Designing a nanobody against a cohesin domain

An aspartate in a loop of the target, a cohesin domain-containing protein, meets a tyrosine and an arginine of the starting nanobody. Nearby, a loop rich in acidic residues, asparagine, phenylalanine and proline faces the nanobody's own binding loops, the CDRs. Every structure and binding effect described here is calculated, and none is measured.

Target sequence: MRPVRVTVTGVDVSAPIPIDQYLNPTNVGLGVDILTGTATYTVEHTFDDVFDENFNPATATWFPHPTLQGQVADADGNYAFPPTAVRLNVTVSSGGDVRLNLIQAGAID

Starting nanobody: DVQLQASGGGSVQAGGSLRLSCVASQNILSKYLVGWYRQVPGSQRERVALIDNNKPLYAGSVEGRFTISRDNAKNSIYLQMNNLKPEDSAVYYCRAQRLDDYWGQGTQVTVSS

This is the structural model for those sequences.
């Protein structure tokens, strides 16, 4: 999977980023940058089936990343297991733009 | 493709009330994260209200005054705005987000003192 980049402006959540669950071994690289202002963010993941026709992000179960939760500075992390999707949740912002970079290397290349 | 049509804006005196409505062109909102946002020219768009896990979340500046609701049968979301203040003046946008992301075209709210 090519790098995926989402930016959240102000207090908001990003659209879910689906993860390729067929890559083995699973290693999803995460980088979060606070581009402007200040912000508090959490990277969240779900195991709910995001491709189900009845998927609803408002009722899905979202877990916080173990270390990328309640963060106020640039930080990095990873998933060594395959969530179905990842999102960026900014809960406090003062003029903040926050960017999540998500990289999942292809095993076939 | 889904379109969101926002309406209900207008001019009101401080202390007044308005009810914003947003209707989707297809019956999809029951599966979406739905909310209201506002923007004053030259400022960042701010989230005003969101329904998450069937619970409303509000910006601190509007808590106790604004109420978000959803009517899935009418494929609509609403924002009841009470005790309006001049600082509530903005263009208000509805949003529906799932894997895809839809925005209404906005409705102007102007509160005069």
């Amino acid at each position: 999977m090519r790098p995926v980049r989402v930016t959240v402006t102000g207090v908001d959540v990003s659209a879910p980023i689906p993860i390729d669950q067929y890559l083995n071994p699973t290693n999803v690289g995460l980088g979060v940058d606070i581009l402007t202002g200040t912000a508090t963010y959490t990277v969240e993941h779900t195991f709910d089936d995001v491709f189900d026709e009845n998927f609803n992000p408002a009722t899905a179960t979202w877990f916080p990343h173990p270390t990328l939760q309640g963060q106020v500075a640039d930080a990095d992390g990873n998933y060594a297991f395959p969530p179905t999707a990842v999102r960026l949740n900014v809960t406090v912002s003062s003029g903040g733009d926050v960017r999540l970079n998500l990289i999942q290397a292809g095993a076939i290349d | 493709d889904v379109q969101l049509q926002a309406s209900g804006g207008g001019s009101v005196q401080a202390g007044g009330s308005l009810r914003l409505s947003c209707v989707a062109s297809q019956n999809i909102l029951s599966k979406y994260l739905v909310g209201w946002y506002r923007q004053v020219p030259g400022s960042q768009r701010e989230r005003v209200a969101l329904i998450d896990n069937n619970k409303p979340l509000y910006a601190g500046s509007v808590e106790g005054r604004f109420t978000i609701s959803r009517d899935n049968a009418k494929n609509s979301i609403y924002l009841q705005m009470n005790n309006l203040k001049p600082e509530d003046s903005a263009v208000y946008y509805c949003r529906a987000q799932r894997l895809d992301d839809y925005w209404g075209q906005g409705t102007q709210v102007t509160v005069s003192s």

Residues are numbered sequentially along each chain, without an antibody numbering scheme. All mutations are in the binder, and each design is made from and compared with the incumbent, the best design so far.

1. Does Gln97 to Met disrupt the binder's association with the target? Prediction: No, association is promoted. In CDR3, glutamine rests against the target's Ala15, whereas methionine lies along Val13, Ser14 and Ala15. A flexible, nonpolar side chain probably suits this largely nonpolar stretch. The binder's framework Arg47 also gains a salt bridge to the target's Asp12. This design becomes the incumbent.

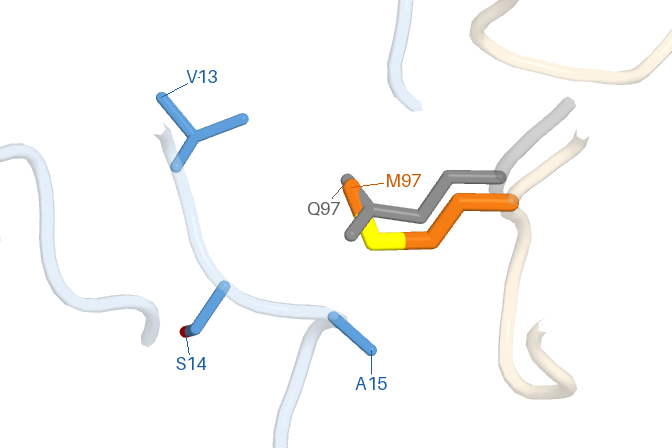
Gln97 to Met beside the target's Val13, Ser14 and Ala15, with the old side chain gray, the new one orange and target residues blue. These views use one predicted model apiece and draw its polar contacts as dashes; the text follows the consensus of the predictions, so the two can differ.

2. Do Asp52 to Lys and Arg98 to Met strengthen the binder's hold on the target? Prediction: No, binding gets far weaker. The binder's Asp52, in CDR2, forms a salt bridge with the target's Arg87. Its Arg98, in CDR3, hydrogen-bonds to the backbone of the target's Asp52 and Phe55 and leans on Phe55 and Pro57. The mutant cannot be placed reliably. Charge repulsion at position 52, lost hydrogen bonds at 98, or both could be responsible.

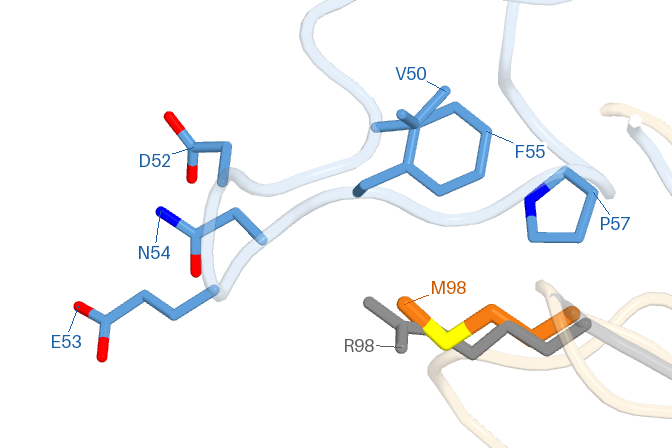
Arg98 to Met, with the target's Asp52, Phe55 and Pro57.

3. Which direction does affinity move with Tyr32 to His and Leu33 to His? Prediction: Sharply downward. In CDR1, Tyr32 only grazes the target's Asn56 and Ala58, while Leu33 sits against Ala58. With the histidines, no dependable binding arrangement emerges. A polar ring may be a poor substitute for leucine here, but the effects of the paired mutations cannot be separated.

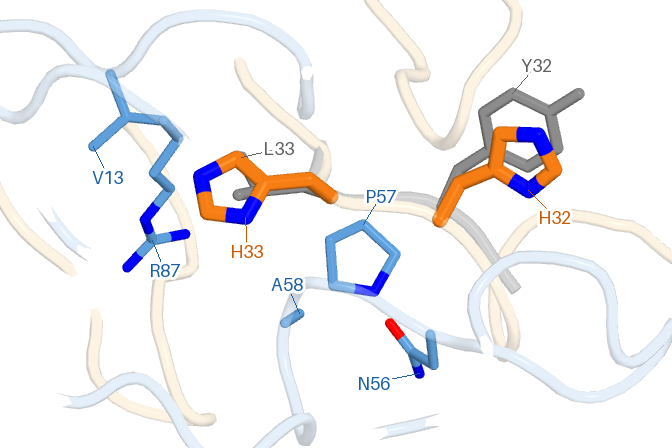
Tyr32 to His and Leu33 to His, near the target's Asn56, Pro57 and Ala58.

4. Does Ser30 to Asp disrupt association with the target? Prediction: Yes, association is disrupted. Either residue at this CDR1 position hydrogen-bonds through its backbone to the target's Asn56, so the local contact does not explain the result. Farther away, the binder's Arg47 trades its salt bridge with the target's Asp12 for a hydrogen bond to the Val11 backbone, and the binder's Gln44 leaves the target's Gly95. Added negative charge may be unwelcome on an acidic target.

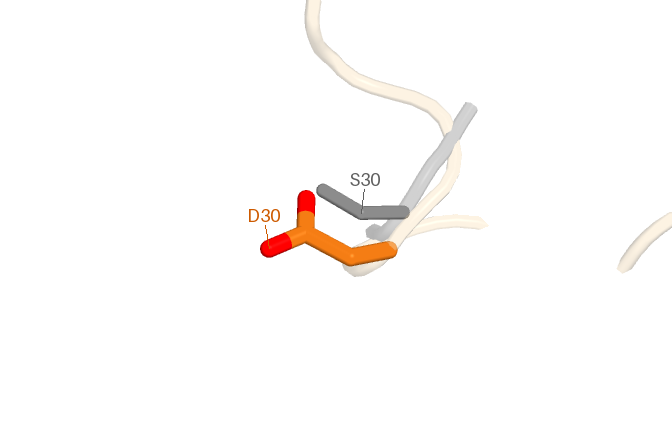
Ser30 to Asp, with no target residue close enough to be drawn.

5. Do Met97 to Gln and Arg98 to Tyr tighten the binder's grip? Prediction: No, binding weakens greatly. The design gives up the methionine lying along the target's Val13 to Ala15 and the arginine bonded to the backbone of the target's Asp52 and Phe55, and its position on the target becomes uncertain. Since the starting binder docks with Gln97, tyrosine is the likelier cause, though this pair does not isolate it.

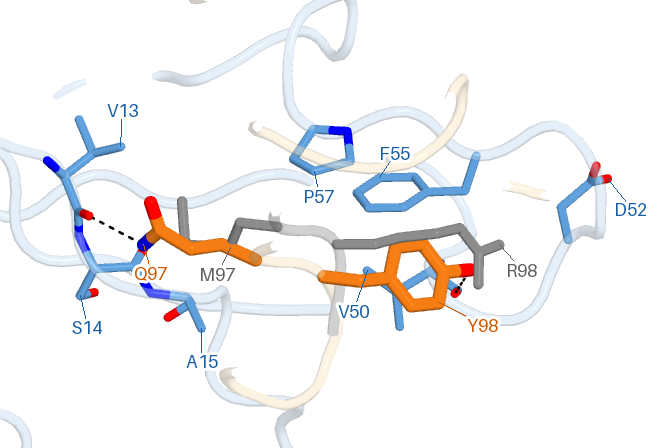
Met97 to Gln and Arg98 to Tyr, with the target's Val13, Ala15, Phe55 and Pro57.

6. Which way does affinity move with Asp100 to Glu? Prediction: It stays about where it is. Neither side chain at this CDR3 position makes a lasting contact with the target, and the charge is unchanged, so the extra length presumably has little to act on. The incumbent keeps Asp100.

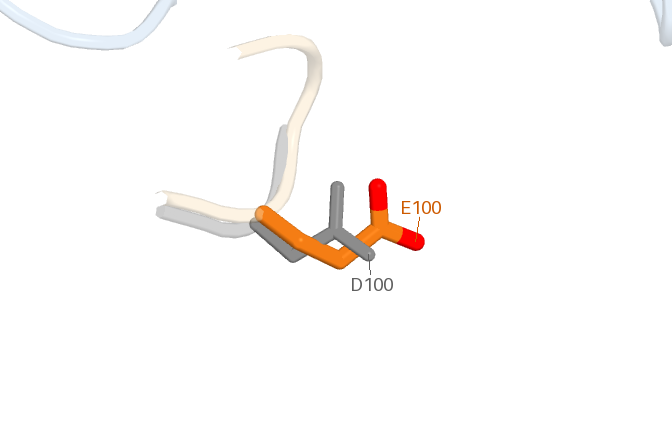
Asp100 to Glu, with no target residue near enough to appear.

7. Do Asp52 to Glu and Leu57 to Thr disrupt association? Prediction: No, association is promoted. In CDR2, glutamate keeps the salt bridge to the target's Arg87 and also reaches Ala58, while position 57 stays clear of the target either way. The binder's Leu33 picks up the target's Pro57 and its Gln44 bonds to the Gly95 backbone, though its Met97 slips off Val13. The longer acid is a plausible explanation, but threonine may contribute. Both mutations enter the incumbent.

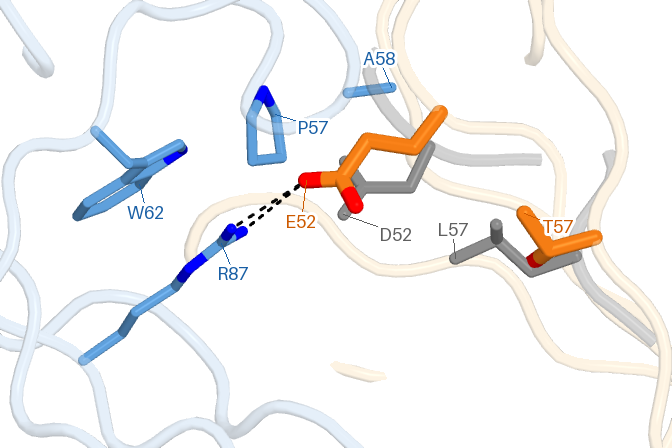
Asp52 to Glu and Leu57 to Thr, with the target's Pro57, Ala58 and Arg87.

8. Does Leu33 to Gly strengthen how the binder holds onto the target? Prediction: No, binding gets much weaker. Leucine covers the target's Pro57 and Ala58, and without its side chain no convincing complex forms in the model. The likely loss is nonpolar bulk against these small residues, and glycine may also loosen CDR1.

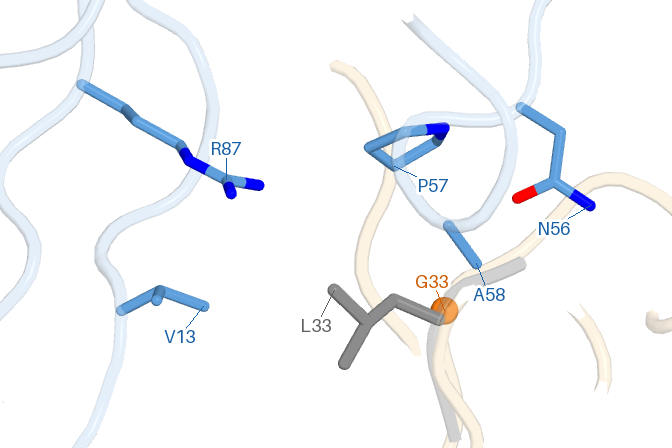
Leu33 to Gly, facing the target's Pro57 and Ala58.

9. Where does affinity go with Leu33 to Asp and Glu52 to Gln? Prediction: Steeply downward. Aspartate replaces the nonpolar contact on the target's Pro57 and Ala58 with a charge, while glutamine lacks the charge needed for the salt bridge to the target's Arg87. The binder has no well-defined placement, and either mutation could account for that.

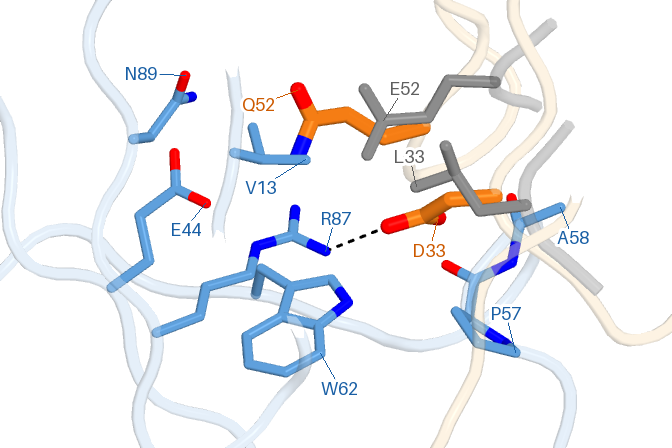
Leu33 to Asp and Glu52 to Gln, with the target's Pro57, Ala58 and Arg87.

10. Does Arg98 to Phe disrupt the binder's association with the target? Prediction: Yes, severely. The ring still lies against the target's Phe55 and Pro57, but cannot make arginine's hydrogen bonds to the backbone of the target's Asp52 and Phe55. The binder's Lys31 also stops nestling against the target's Glu53 and Asn54, and its Leu99 loses Phe51. Nonpolar contact alone seems insufficient at position 98.

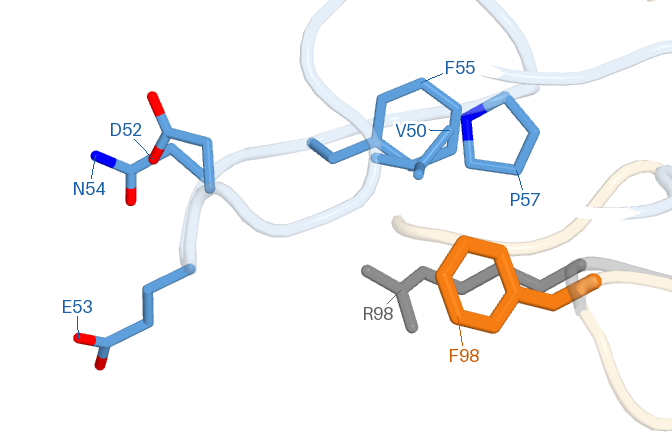
Arg98 to Phe, beside the target's Asp52, Phe55 and Pro57.

11. Does Arg95 to Asn give the binder a firmer hold? Prediction: No, binding is far weaker. Arg95, at the start of CDR3, forms a salt bridge with the target's Asp12. Asparagine is shorter and neutral, and the mutant finds no trustworthy docking position, which suggests that this charge pair anchors the interface.

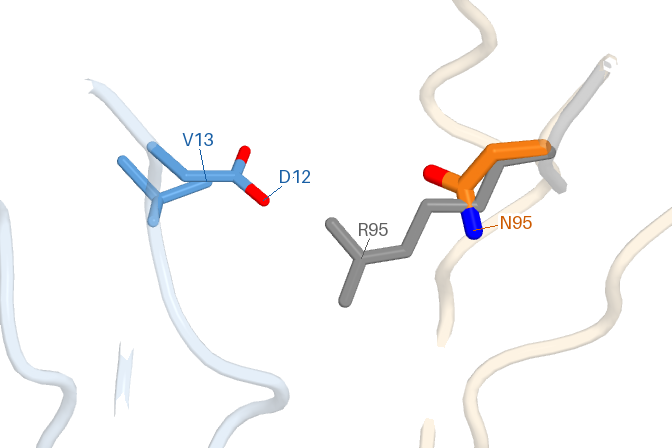
Arg95 to Asn, laid onto the earlier design's pose, with the target's Asp12 and Val13.

12. Which direction does affinity move with Arg98 to Gln? Prediction: Downward. Glutamine keeps the hydrogen bond to the target's Phe55 backbone and the contact with Phe55 and Pro57, but loses the bond to the target's Asp52 backbone. The binder's Lys31 also eases away from the target's Glu53. Retaining some hydrogen bonding may be why glutamine costs less than phenylalanine.

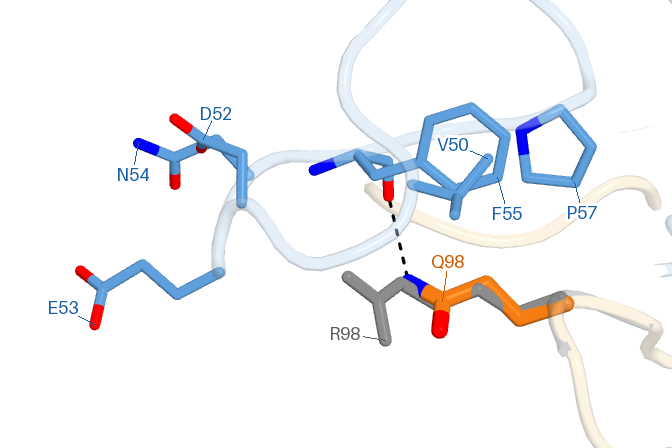
Arg98 to Gln, with the target's Asp52, Phe55 and Pro57.

13. Does Leu33 to Thr interfere with association? Prediction: Yes, association is badly disrupted. Where leucine presses against the target's Pro57 and Ala58, threonine merely brushes them and Asn56. Together with the glycine result, this suggests that the position needs a nonpolar side chain with enough reach to fill the gap.

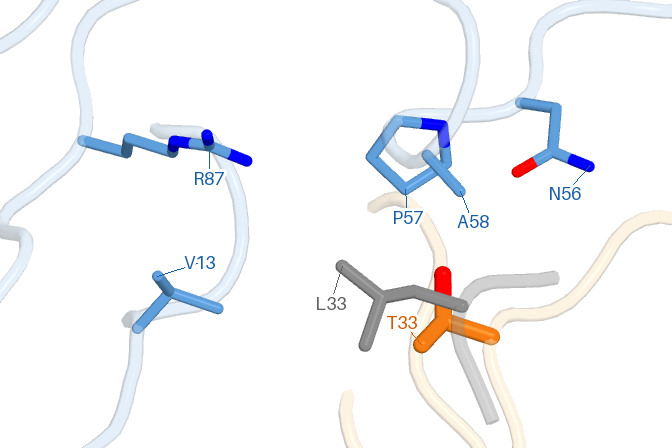
Leu33 to Thr, near the target's Asn56, Pro57 and Ala58.

14. Does Arg95 to Asp strengthen binding? Prediction: No, binding gets much weaker. The mutation removes the salt bridge to the target's Asp12 and puts a like charge in its place, leaving the complex unresolved. Because neutral asparagine also fares very poorly, losing the long, positive side chain may be enough even without repulsion.

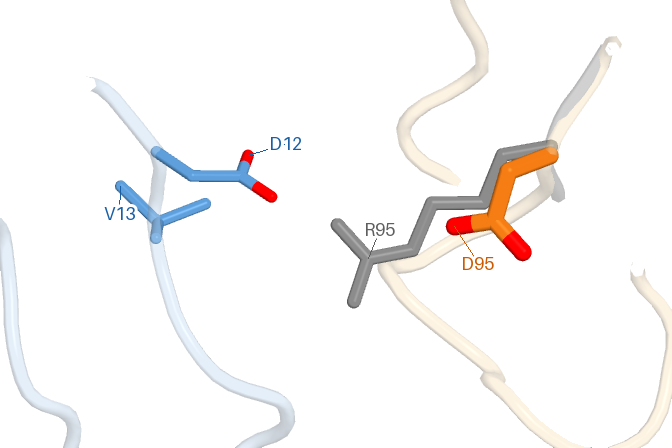
Arg95 to Asp, overlaid on the earlier design's pose, with the target's Asp12 and Val13.

15. Which way does affinity move with Arg98 to Tyr alone? Prediction: Far downward. Like phenylalanine, tyrosine keeps contact with the target's Phe55 and Pro57 but loses the bonds to that loop's backbone. Its hydroxyl apparently cannot stand in for arginine's hydrogen-bond donors. The binder's Gln44 also loses its bond to the target's Gly95, and its Leu99 parts from Phe51.

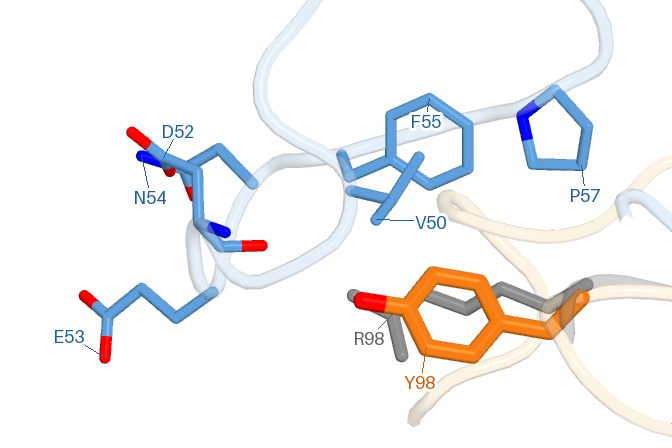
Arg98 to Tyr, beside the target's Asp52, Phe55 and Pro57.

16. Does Tyr32 to Lys disrupt association with the target? Prediction: Yes, association is disrupted. Both residues only skim the target's Asn56 and Ala58, so the changes show up elsewhere. The binder's Lys31 shifts its packing from the target's Glu53 to Asn56, its Leu33 loses Pro57, and its Leu99 loses Phe51. Tyrosine may help hold the neighboring binder residues in position.

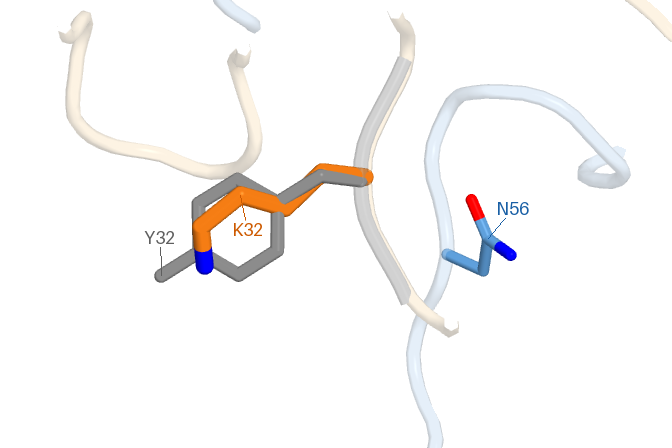
Tyr32 to Lys, near the target's Asn56.

17. Does Leu99 to Arg strengthen the binder's hold? Prediction: No, binding gets weaker. In CDR3, leucine rests on the target's Pro16 and Phe51. The arginine design docks differently, with residue 99 against the target's Val13 and making a backbone-to-backbone hydrogen bond with Ala58. A charged side chain probably fits the original nonpolar patch poorly.

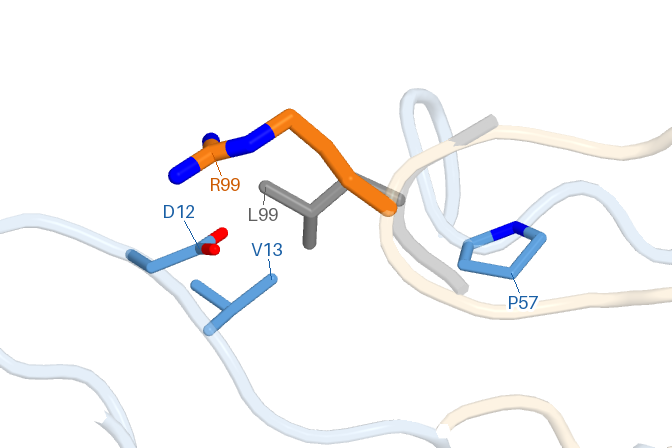
Leu99 to Arg, with the old binder laid onto the new pose and the target's Asp12, Val13 and Pro57 drawn.

18. Which direction does affinity move with Asp101 to Thr? Prediction: Upward. Aspartate at this CDR3 position has no persistent target contact, and threonine just touches the target's Ala15. The binder's Met97 regains the target's Val13, while its Leu33 loses Pro57 and its Gln44 loses Gly95. These mixed changes do not clearly explain the gain, though shedding a negative charge near an acidic target may help. Thr101 joins the incumbent.

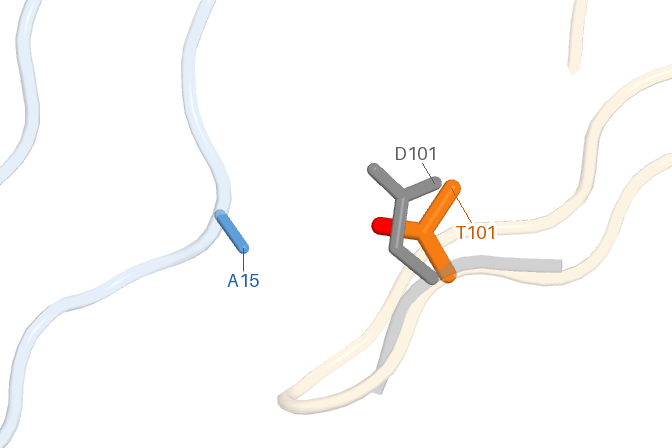
Asp101 to Thr, next to the target's Ala15.

19. Do Lys31 to Tyr and Arg98 to Tyr disrupt association? Prediction: Yes, drastically. Lys31, in CDR1, lies against the target's Glu53 and Asn54, hydrogen-bonding to the former's backbone and to the latter. Arg98 holds the backbone of the same target loop. With both replaced, no credible bound arrangement appears. Tyr98 is already very costly alone, so the effect of Tyr31 remains unknown.

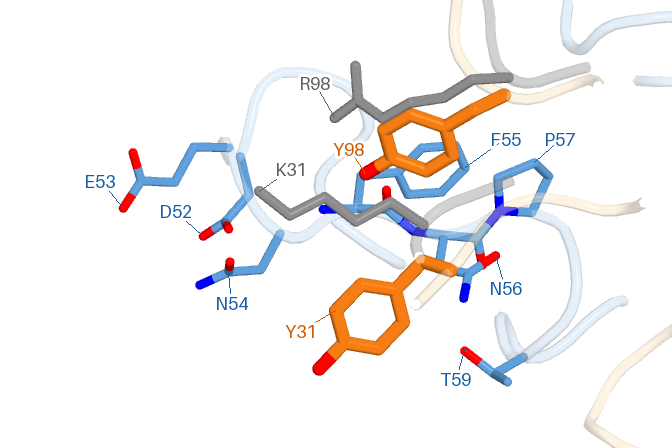
Lys31 to Tyr and Arg98 to Tyr, laid onto the earlier design's pose, with the target's Glu53, Asn54, Phe55 and Pro57.

The best overall is design 18, which carries Asp52 to Glu, Leu57 to Thr, Gln97 to Met and Asp101 to Thr. It is predicted to bind far better than the starting nanobody, with a confidently modelled interface.

Final nanobody: DVQLQASGGGSVQAGGSLRLSCVASQNILSKYLVGWYRQVPGSQRERVALIENNKPTYAGSVEGRFTISRDNAKNSIYLQMNNLKPEDSAVYYCRAMRLDTYWGQGTQVTVSS

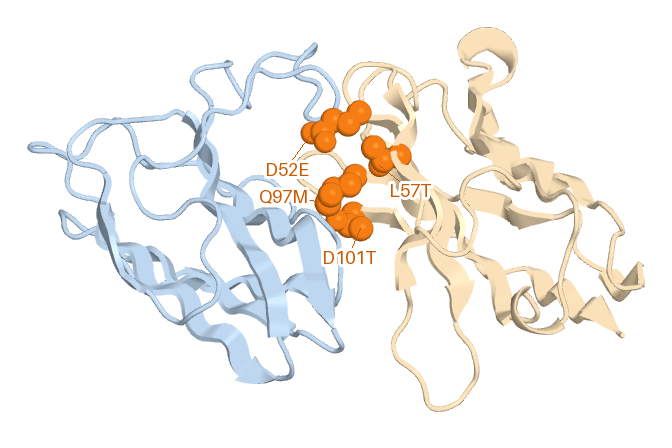
The whole final complex, with the target pale blue, the binder pale orange and side chains that differ from the start as orange spheres.

What does this target want from a binder? The predictions favor arginine at binder position 95, pairing with the target's Asp12 alongside the framework's Tyr37 and Arg47. They favor another arginine at 98, where it can both lie on the target's Phe55 and Pro57 and donate hydrogen bonds to that loop's backbone. An acid at binder position 52 complements the target's Arg87, although that position is only ever changed together with another.

Around these polar contacts, the predictions favor sizeable nonpolar side chains on the binder: Leu33 against the target's Ala58, Met97 along Val13 to Ala15, and Leu99 at Pro16. They also favor keeping the binder's Tyr32 and having threonine rather than aspartate at 101. They argue against aromatic rings or glutamine at 98, asparagine or aspartate at 95, small residues at 33, arginine at 99 and aspartate at 30.